Minibinder variants against a PRC-barrel domain-containing protein

The target is a PRC-barrel domain-containing protein from Bacillaceae.

Target sequence: METLLNLQTKEIVSVETGARMGYIIDLEIDVDSGLITDIIVGNRSSLAHLFNKRDEIIIPWEKIITLGNDVILVK

Starting binder sequence: MREPLTLEEILRNPEDFRYLRERLAENGGPEARRNLREIDRLIELYRRYEEEHGEPPPPEEARRIFKEVFGGGRFRRIRLFRRRQ

This is the structural model for those sequences.
């Protein structure tokens, strides 16, 4: 059972590079189905808010490979 | 690979719903305020269905009600928290 509260605590990590991409900061939802189609990933640091908060990464749900306890692995 | 989480599942979980409403209320921007109003209307329609039928709407009916509230004038996708213009 996945919940939004659990998802928002997990760090997004690239399978291909190992890069830490940030945390979920927003969601995109399809109006017709109610399904979450994309997660919006960004840095939650207050300092990153000042420097680079406008560059968000949009990751389709289909690119999520593994939902771990502390990590979400994506292609 | 899992089926995507749905907005319905979030709204039915009290802790997720509370988190979602708090995040939308904190945002204060026009998109977030619209989404908050539409979510509150959706919950009201679900509650009325339960009063009229004696049970919460089944998944197919819940989806139909969701589309009635969020469809029609919006883009095919919505962002919940939107932090920019």
């Amino acid at each position: 059972m996945e919940t939004l509260l659990n998802l928002q605590t997990k760090e997004i990590v690239s399978v291909e590079t190992g890069a830490r991409m940030g945390y979920i900061i927003d969601l995109e939802i399809d109006v017709d189905s109610g399904l979450i189609t994309d997660i919006i990933v960004g840095n939650r640091s207050s300092l990153a808010h000042l420097f680079n908060k406008r560059d968000e990464i949009i990751i389709p749900w289909e690119k999520i490979i593994t939902l771990g306890n502390d990590v979400i692995l994506v292609k | 690979m899992r089926e995507p989480l749905t907005l319905e599942e979030i709204l039915r979980n009290p802790e997720d719903f509370r988190y979602l409403r708090e995040r939308l209320a904190e945002n204060g921007g026009p998109e977030a305020r619209r989404n908050l109003r539409e979510i509150d209307r959706l919950i009201e329609l679900y509650r009325r269905y339960e009063e009229e039928h004696g049970e919460p709407p089944p998944p197919e009916e819940a989806r139909r009600i969701f589309k009635e509230v969020f469809g029609g004038g919006r883009f095919r996708r919505i962002r919940l928290f939107r932090r920019r213009q």

All structures and binding outcomes here are computed predictions, not measurements.

1. K67R, in the binder's fourth helix, ranks about the same as the starting design, which remains the parent. The lysine forms a salt bridge with target D32, whereas the arginine lies against that residue and hydrogen-bonds to its backbone. Either way of engaging this acidic loop residue appears to serve.

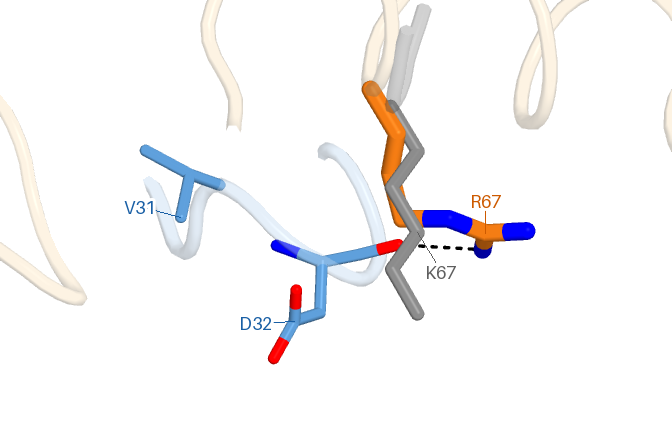
K67R beside target V31 and D32, with the old side chain in gray, the new one in orange and target residues in blue. Throughout, dashed lines are the polar contacts of just the one model drawn; the description keeps to bonds found in a majority of the models.

2. I78V, in the binder's strand, leaves the modelled interaction essentially unchanged and is not kept. Both residues make a backbone hydrogen bond with target I29. Valine is also hydrophobic and β-branched, properties that suit a strand, so isoleucine's extra carbon seems dispensable.

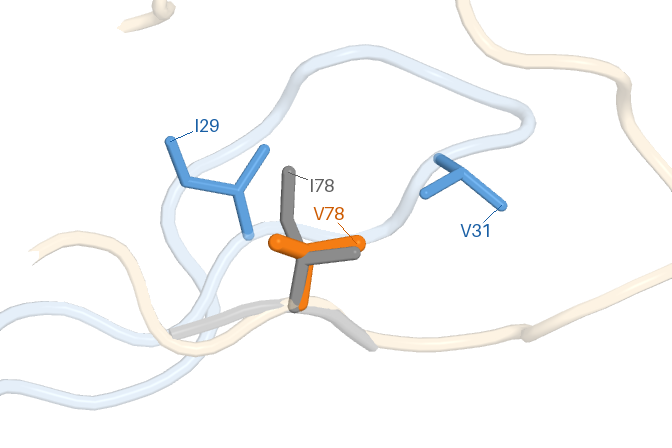
I78V with target I29 and V31.

3. I78S ranks far worse than the parent. The prediction no longer places the binder reliably, so the fate of the backbone bond to target I29 is unknown. Since valine is tolerated and serine is not, the position probably needs a nonpolar side chain that favors a strand.

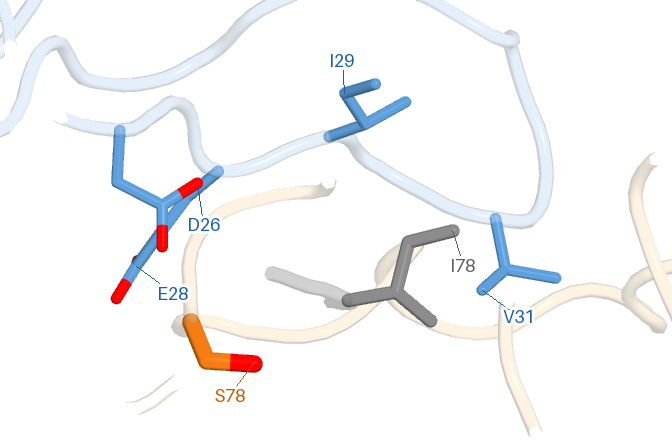
I78S laid onto the parent's pose, near target D26, E28, I29 and V31.

4. L7H, in the first helix, is expected to reduce affinity sharply. The parent's leucine rests against target I29 while its backbone hydrogen-bonds to target G34. The mutant has no dependable docked structure, and a polar imidazole ring is plausibly a poor partner for the aliphatic I29.

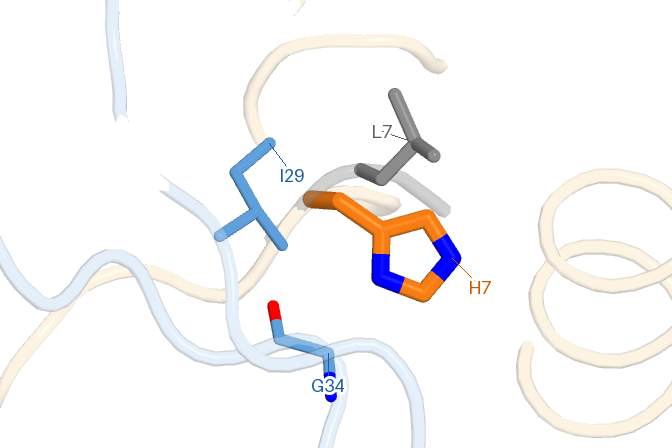
L7H next to target I29 and G34.

5. With Y19R, in the second helix, the modelled interaction gets much weaker. The tyrosine covers L4, L5 and Q8 on the target's N-terminal helix, and with arginine no clear binding mode emerges. A flexible, charged chain likely cannot replace a broad ring over two leucines.

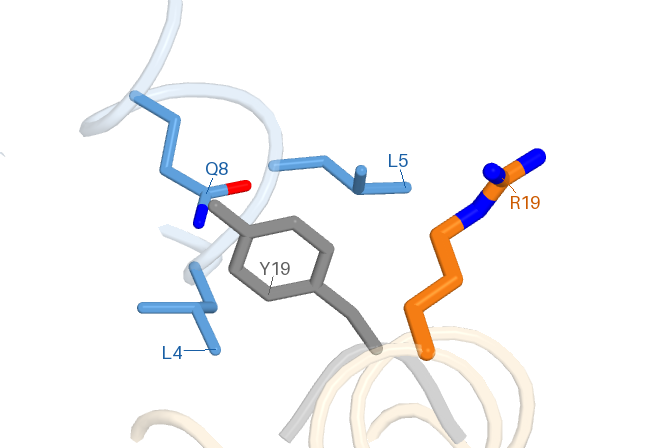
Y19R with target L4, L5 and Q8.

6. R2P, in the binder's N-terminal loop, ranks better and becomes the parent. Proline keeps the backbone hydrogen bond to target W61 and the contact with L67, and also reaches I64. Nearby, binder L5, T6 and I10 gain contacts with target E2, G34 and T3, respectively, while others lapse, including binder P4 with target L35. A compact nonpolar ring may suit this hydrophobic patch better than arginine, and may also stiffen the loop.

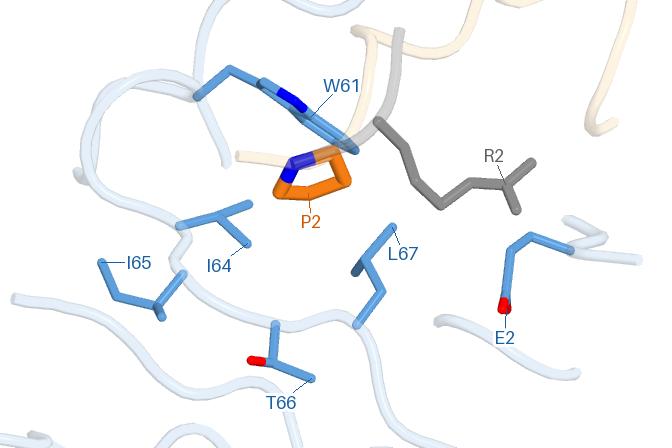
R2P among target residues including W61, I64 and L67.

7. F81I, in the loop after the strand, is expected to hurt badly. In the parent, the phenylalanine touches target L4 and D26 and makes a backbone hydrogen bond to D26. The mutant's placement is too uncertain to interpret, but the result suggests that hydrophobicity alone is insufficient and that the ring's reach or flat shape matters.

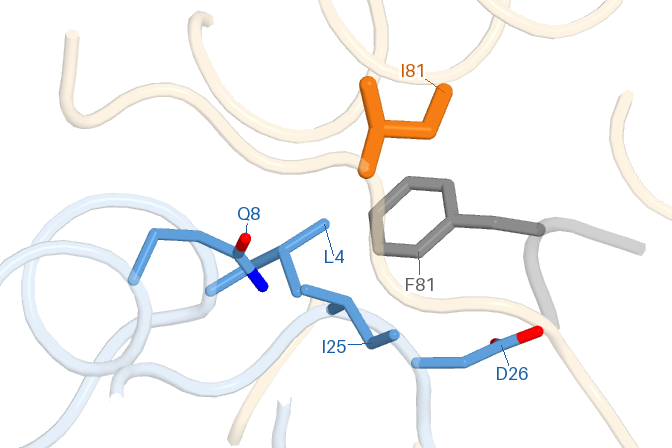
F81I laid onto the parent's pose, with target L4, Q8, I25 and D26.

8. Y19S ranks far below the parent. The model cannot settle on a complex, and serine is too short to span target L4, L5 and Q8 as tyrosine does. With both a long charged residue and a small polar one faring poorly, the aromatic surface is the likely contribution.

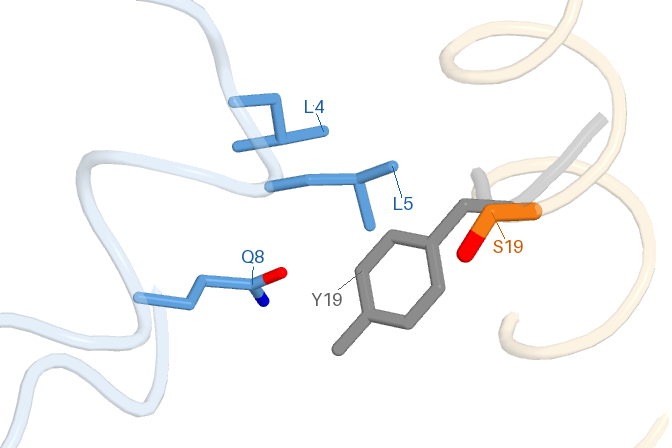
Y19S alongside target L4, L5 and Q8.

9. D16V, in the second helix, greatly weakens the modelled interaction. The aspartate sits against target L4 and hydrogen-bonds to the backbone of L4 and L5, apparently capping the start of that helix, where amide groups lack partners. Valine's side chain cannot accept such bonds, which may be why no reliable complex is predicted.

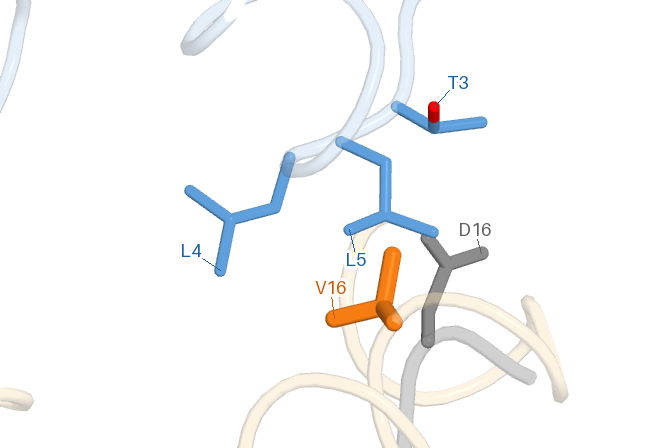
D16V near target T3, L4 and L5.

10. F81R is expected to reduce affinity greatly. Arginine could in principle pair with target D26, but no trustworthy arrangement replaces the phenylalanine's contacts with target L4 and D26. Taken with F81I, this points to a preference for an aromatic ring.

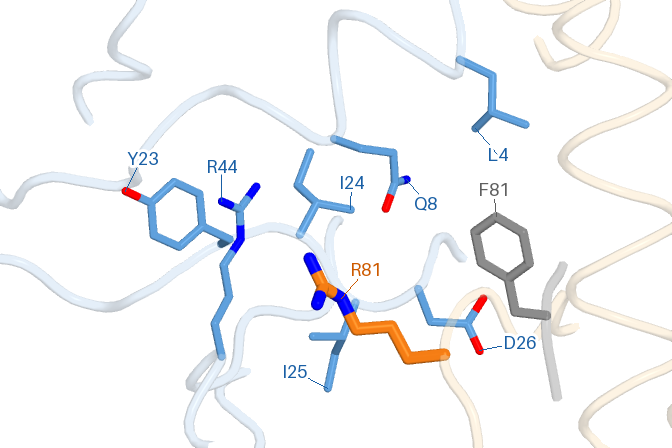
F81R laid onto the parent's pose, among target residues including L4, I25, D26 and R44.

11. E15L, in the second helix, ranks worse. The glutamate only grazes target L5, and leucine makes fuller contact with it. Elsewhere, binder L5 trades target E2 and W61 for L4 and I36, binder E9 gains target M1, and binder T6 loses target G34. The added hydrophobic contact may not make up for this rearrangement or for the lost charge.

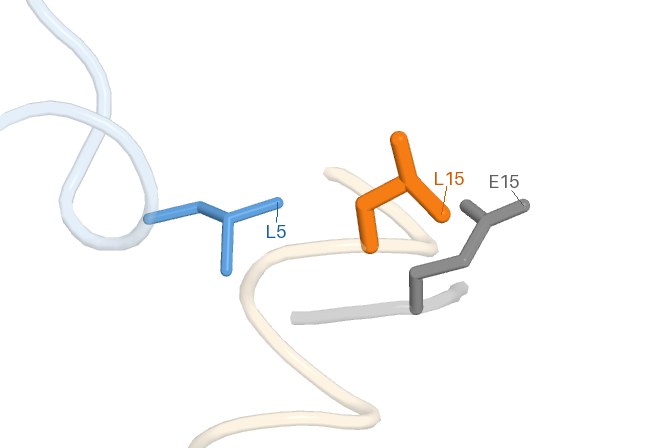
E15L beside target L5.

12. With E15F, the modelled interaction gets far weaker. The ring finds no consistent partner, not even target L5, which the glutamate brushes. Binder D16 loses its hydrogen bond to the target L4 backbone, and binder F81 and I78 lose packing with target L4 and I29, respectively, although binder L80 gains I29. Both hydrophobic replacements at position 15 seem to disturb more useful contacts elsewhere.

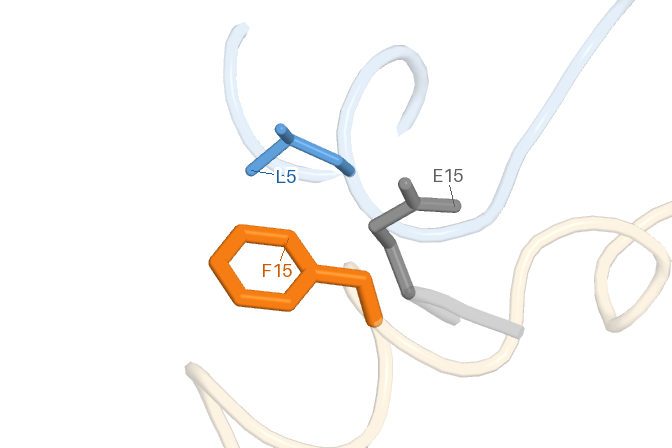
E15F with target L5.

13. L20R, also in the second helix, ranks much worse. The leucine makes only glancing contact with target L4, and the mutant cannot be docked with confidence. So small a contact does not explain the loss; arginine may disrupt the binder's own packing or bring charge too near a hydrophobic patch.

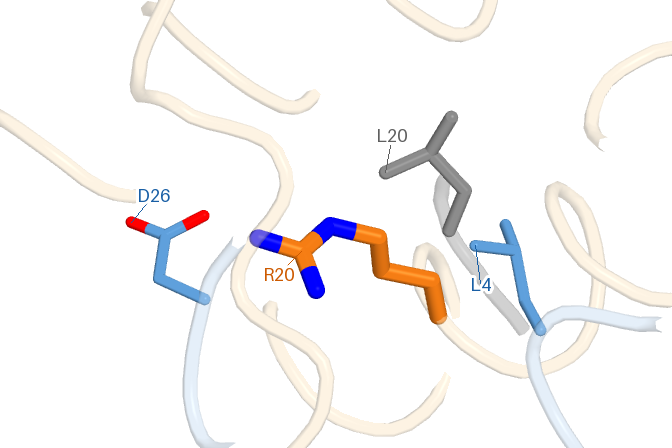
L20R near target L4 and D26.

14. R84N, in the C-terminal tail, is expected neither to help nor to hurt, and the parent stays. The arginine's salt bridge with target E56 disappears, and asparagine makes no lasting contact in its place. An ion pair on a presumably mobile tail seems to add little.

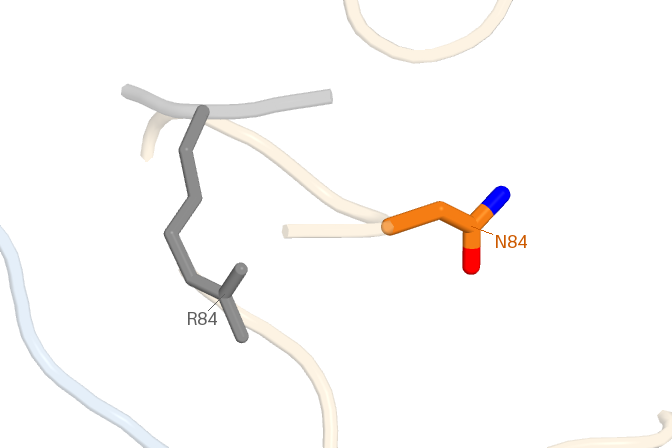
R84N with the parent laid onto the mutant's pose and no target residue close enough to draw.

15. G71S, in the loop between the fourth helix and the strand, ranks level with the parent and is not carried forward. Both residues just skim target V31. Among a few shifts elsewhere, contact with target E28 passes from binder R79 to R77. There appears to be room for a small side chain, but no benefit from this one.

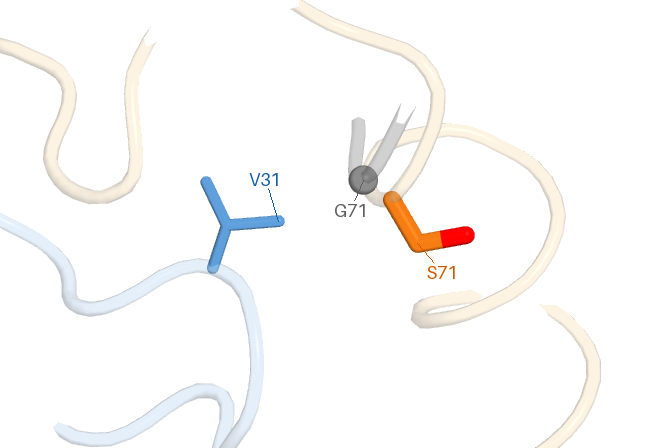
G71S next to target V31.

16. F75K, in the strand, makes the modelled interaction much stronger, and this mutant becomes the parent. The phenylalanine hardly reaches target V31, whereas lysine lies along target E28 and forms a salt bridge with it. The strand pairing also slips by two residues: binder R74 takes over the backbone bond to target V31 from R76, which now pairs with target I29. Binder R77 leaves target T37 and gains D26. The improvement plausibly reflects both a positive charge facing an acidic surface and the new register, though the two cannot be separated.

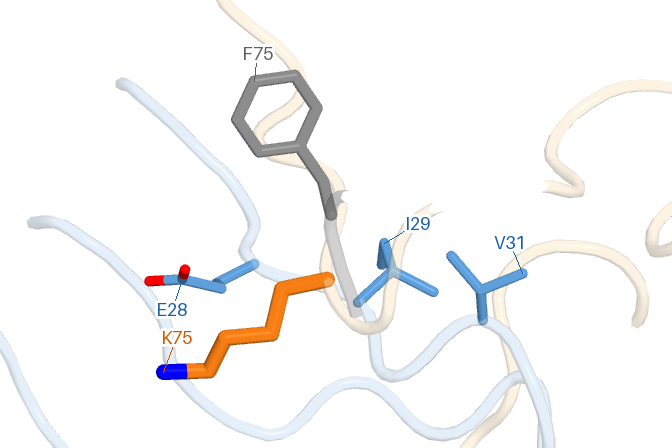
F75K with the parent laid onto the mutant's pose, showing target E28, I29 and V31.

17. F66R, in the fourth helix, is expected to enhance affinity and is carried forward. The parent's phenylalanine leans on target I29; arginine instead hydrogen-bonds to the backbone of target V31 and D32 and touches G34. Binder L5 and R77 gain contacts with target L4 and E28, respectively, while binder T6 loses target G34 and L35. The loop's backbone carbonyls probably suit a hydrogen-bond donor better than a nonpolar ring.

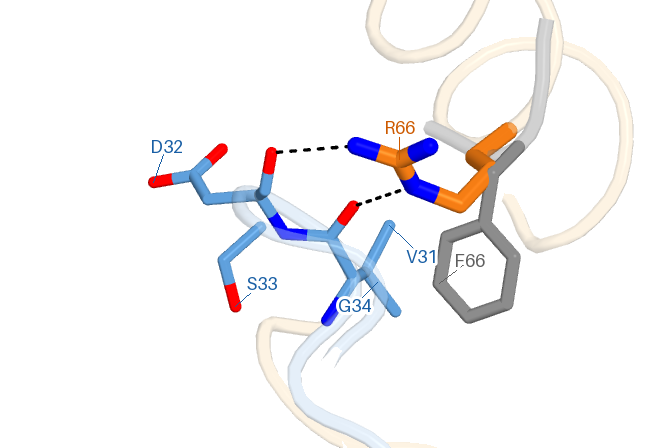
F66R with the parent laid onto the mutant's pose, showing target V31, D32, S33 and G34.

18. D16I ranks worse than the new parent. Isoleucine contacts target L4 and L5 but gives up the aspartate's hydrogen bonds to their backbone, and the binder's N-terminal contacts around target W61 are reshuffled. As with D16V, nonpolar bulk seems a poor exchange for a helix cap. The penalty is milder here, but the parents differ, so the two side chains cannot be compared directly.

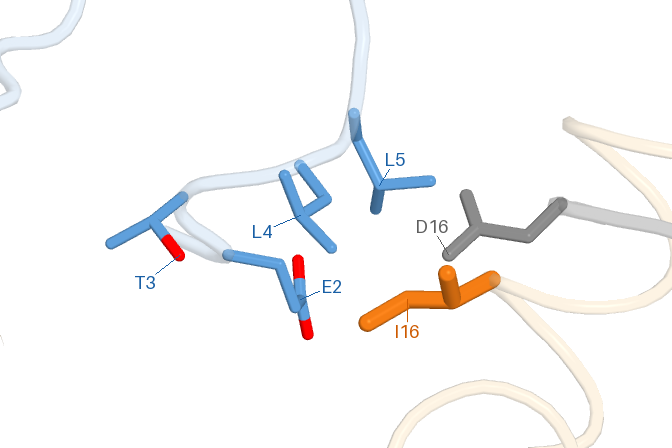
D16I with target E2, T3, L4 and L5.

19. R84K leaves the ranking about where it was and is not kept. In this parent, the arginine makes only marginal contact with target A48, H49, N52 and K53, while lysine settles against H49. As with R84N, the identity of this tail residue appears to matter little.

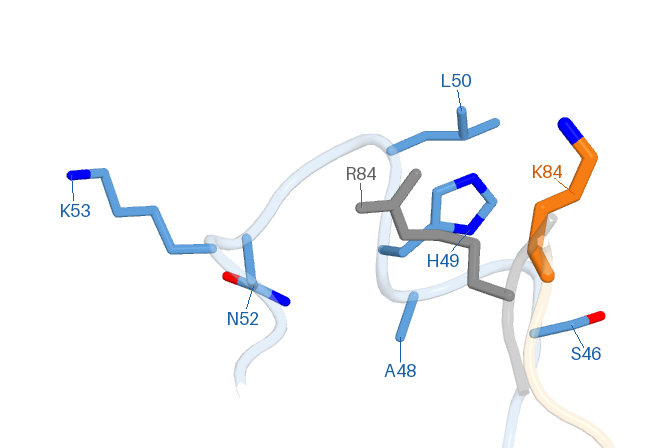
R84K near target residues including A48, H49, N52 and K53.

The best design is mutant 17, which carries R2P, F66R and F75K. It ranks far better than the start, and its interface is predicted with confidence.

Final binder sequence: MPEPLTLEEILRNPEDFRYLRERLAENGGPEARRNLREIDRLIELYRRYEEEHGEPPPPEEARRIRKEVFGGGRKRRIRLFRRRQ

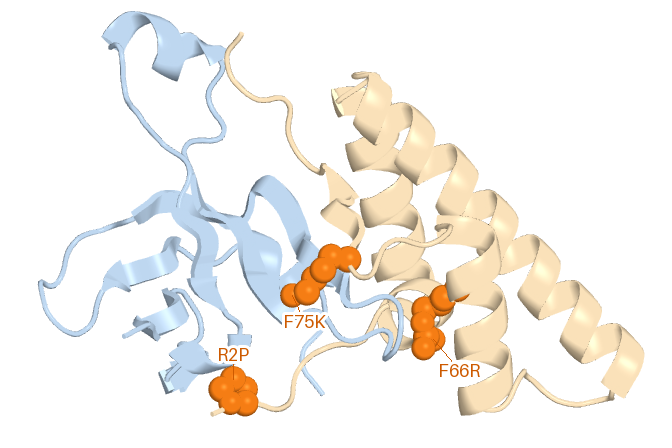
The final complex, with the target in pale blue, the binder in pale orange and the side chains from R2P, F66R and F75K as orange spheres.

The predictions favor a binder that pairs a strand with the target's backbone from I25 to V31 and presents basic side chains to the acidic residues alongside. In the final model, binder K75 forms a salt bridge with target D38 while still touching E28, and binder R77 pairs with target D26, E28 and E56. Binder position 78, against target I29, favors isoleucine or valine over serine, and position 81 favors phenylalanine over isoleucine or arginine, although both comparisons precede the change in register. At the adjoining target loop, binder R66 supplies hydrogen bonds to the backbone, and either lysine or arginine serves at position 67.

At the target's N-terminal helix, the models prefer a hydrogen-bond acceptor at binder position 16 and an aromatic ring at 19, as aspartate and tyrosine provide. Nonpolar residues suit two further sites: binder P2 against target W61, I64 and L67, and binder L7 against target I29.

The changes expected to hurt are polar or charged replacements for binder L7, Y19, L20, I78 and F81, and hydrophobic replacements for E15 and D16, even when these add a contact. The mutations tried at binder positions 71 and 84 make little predicted difference.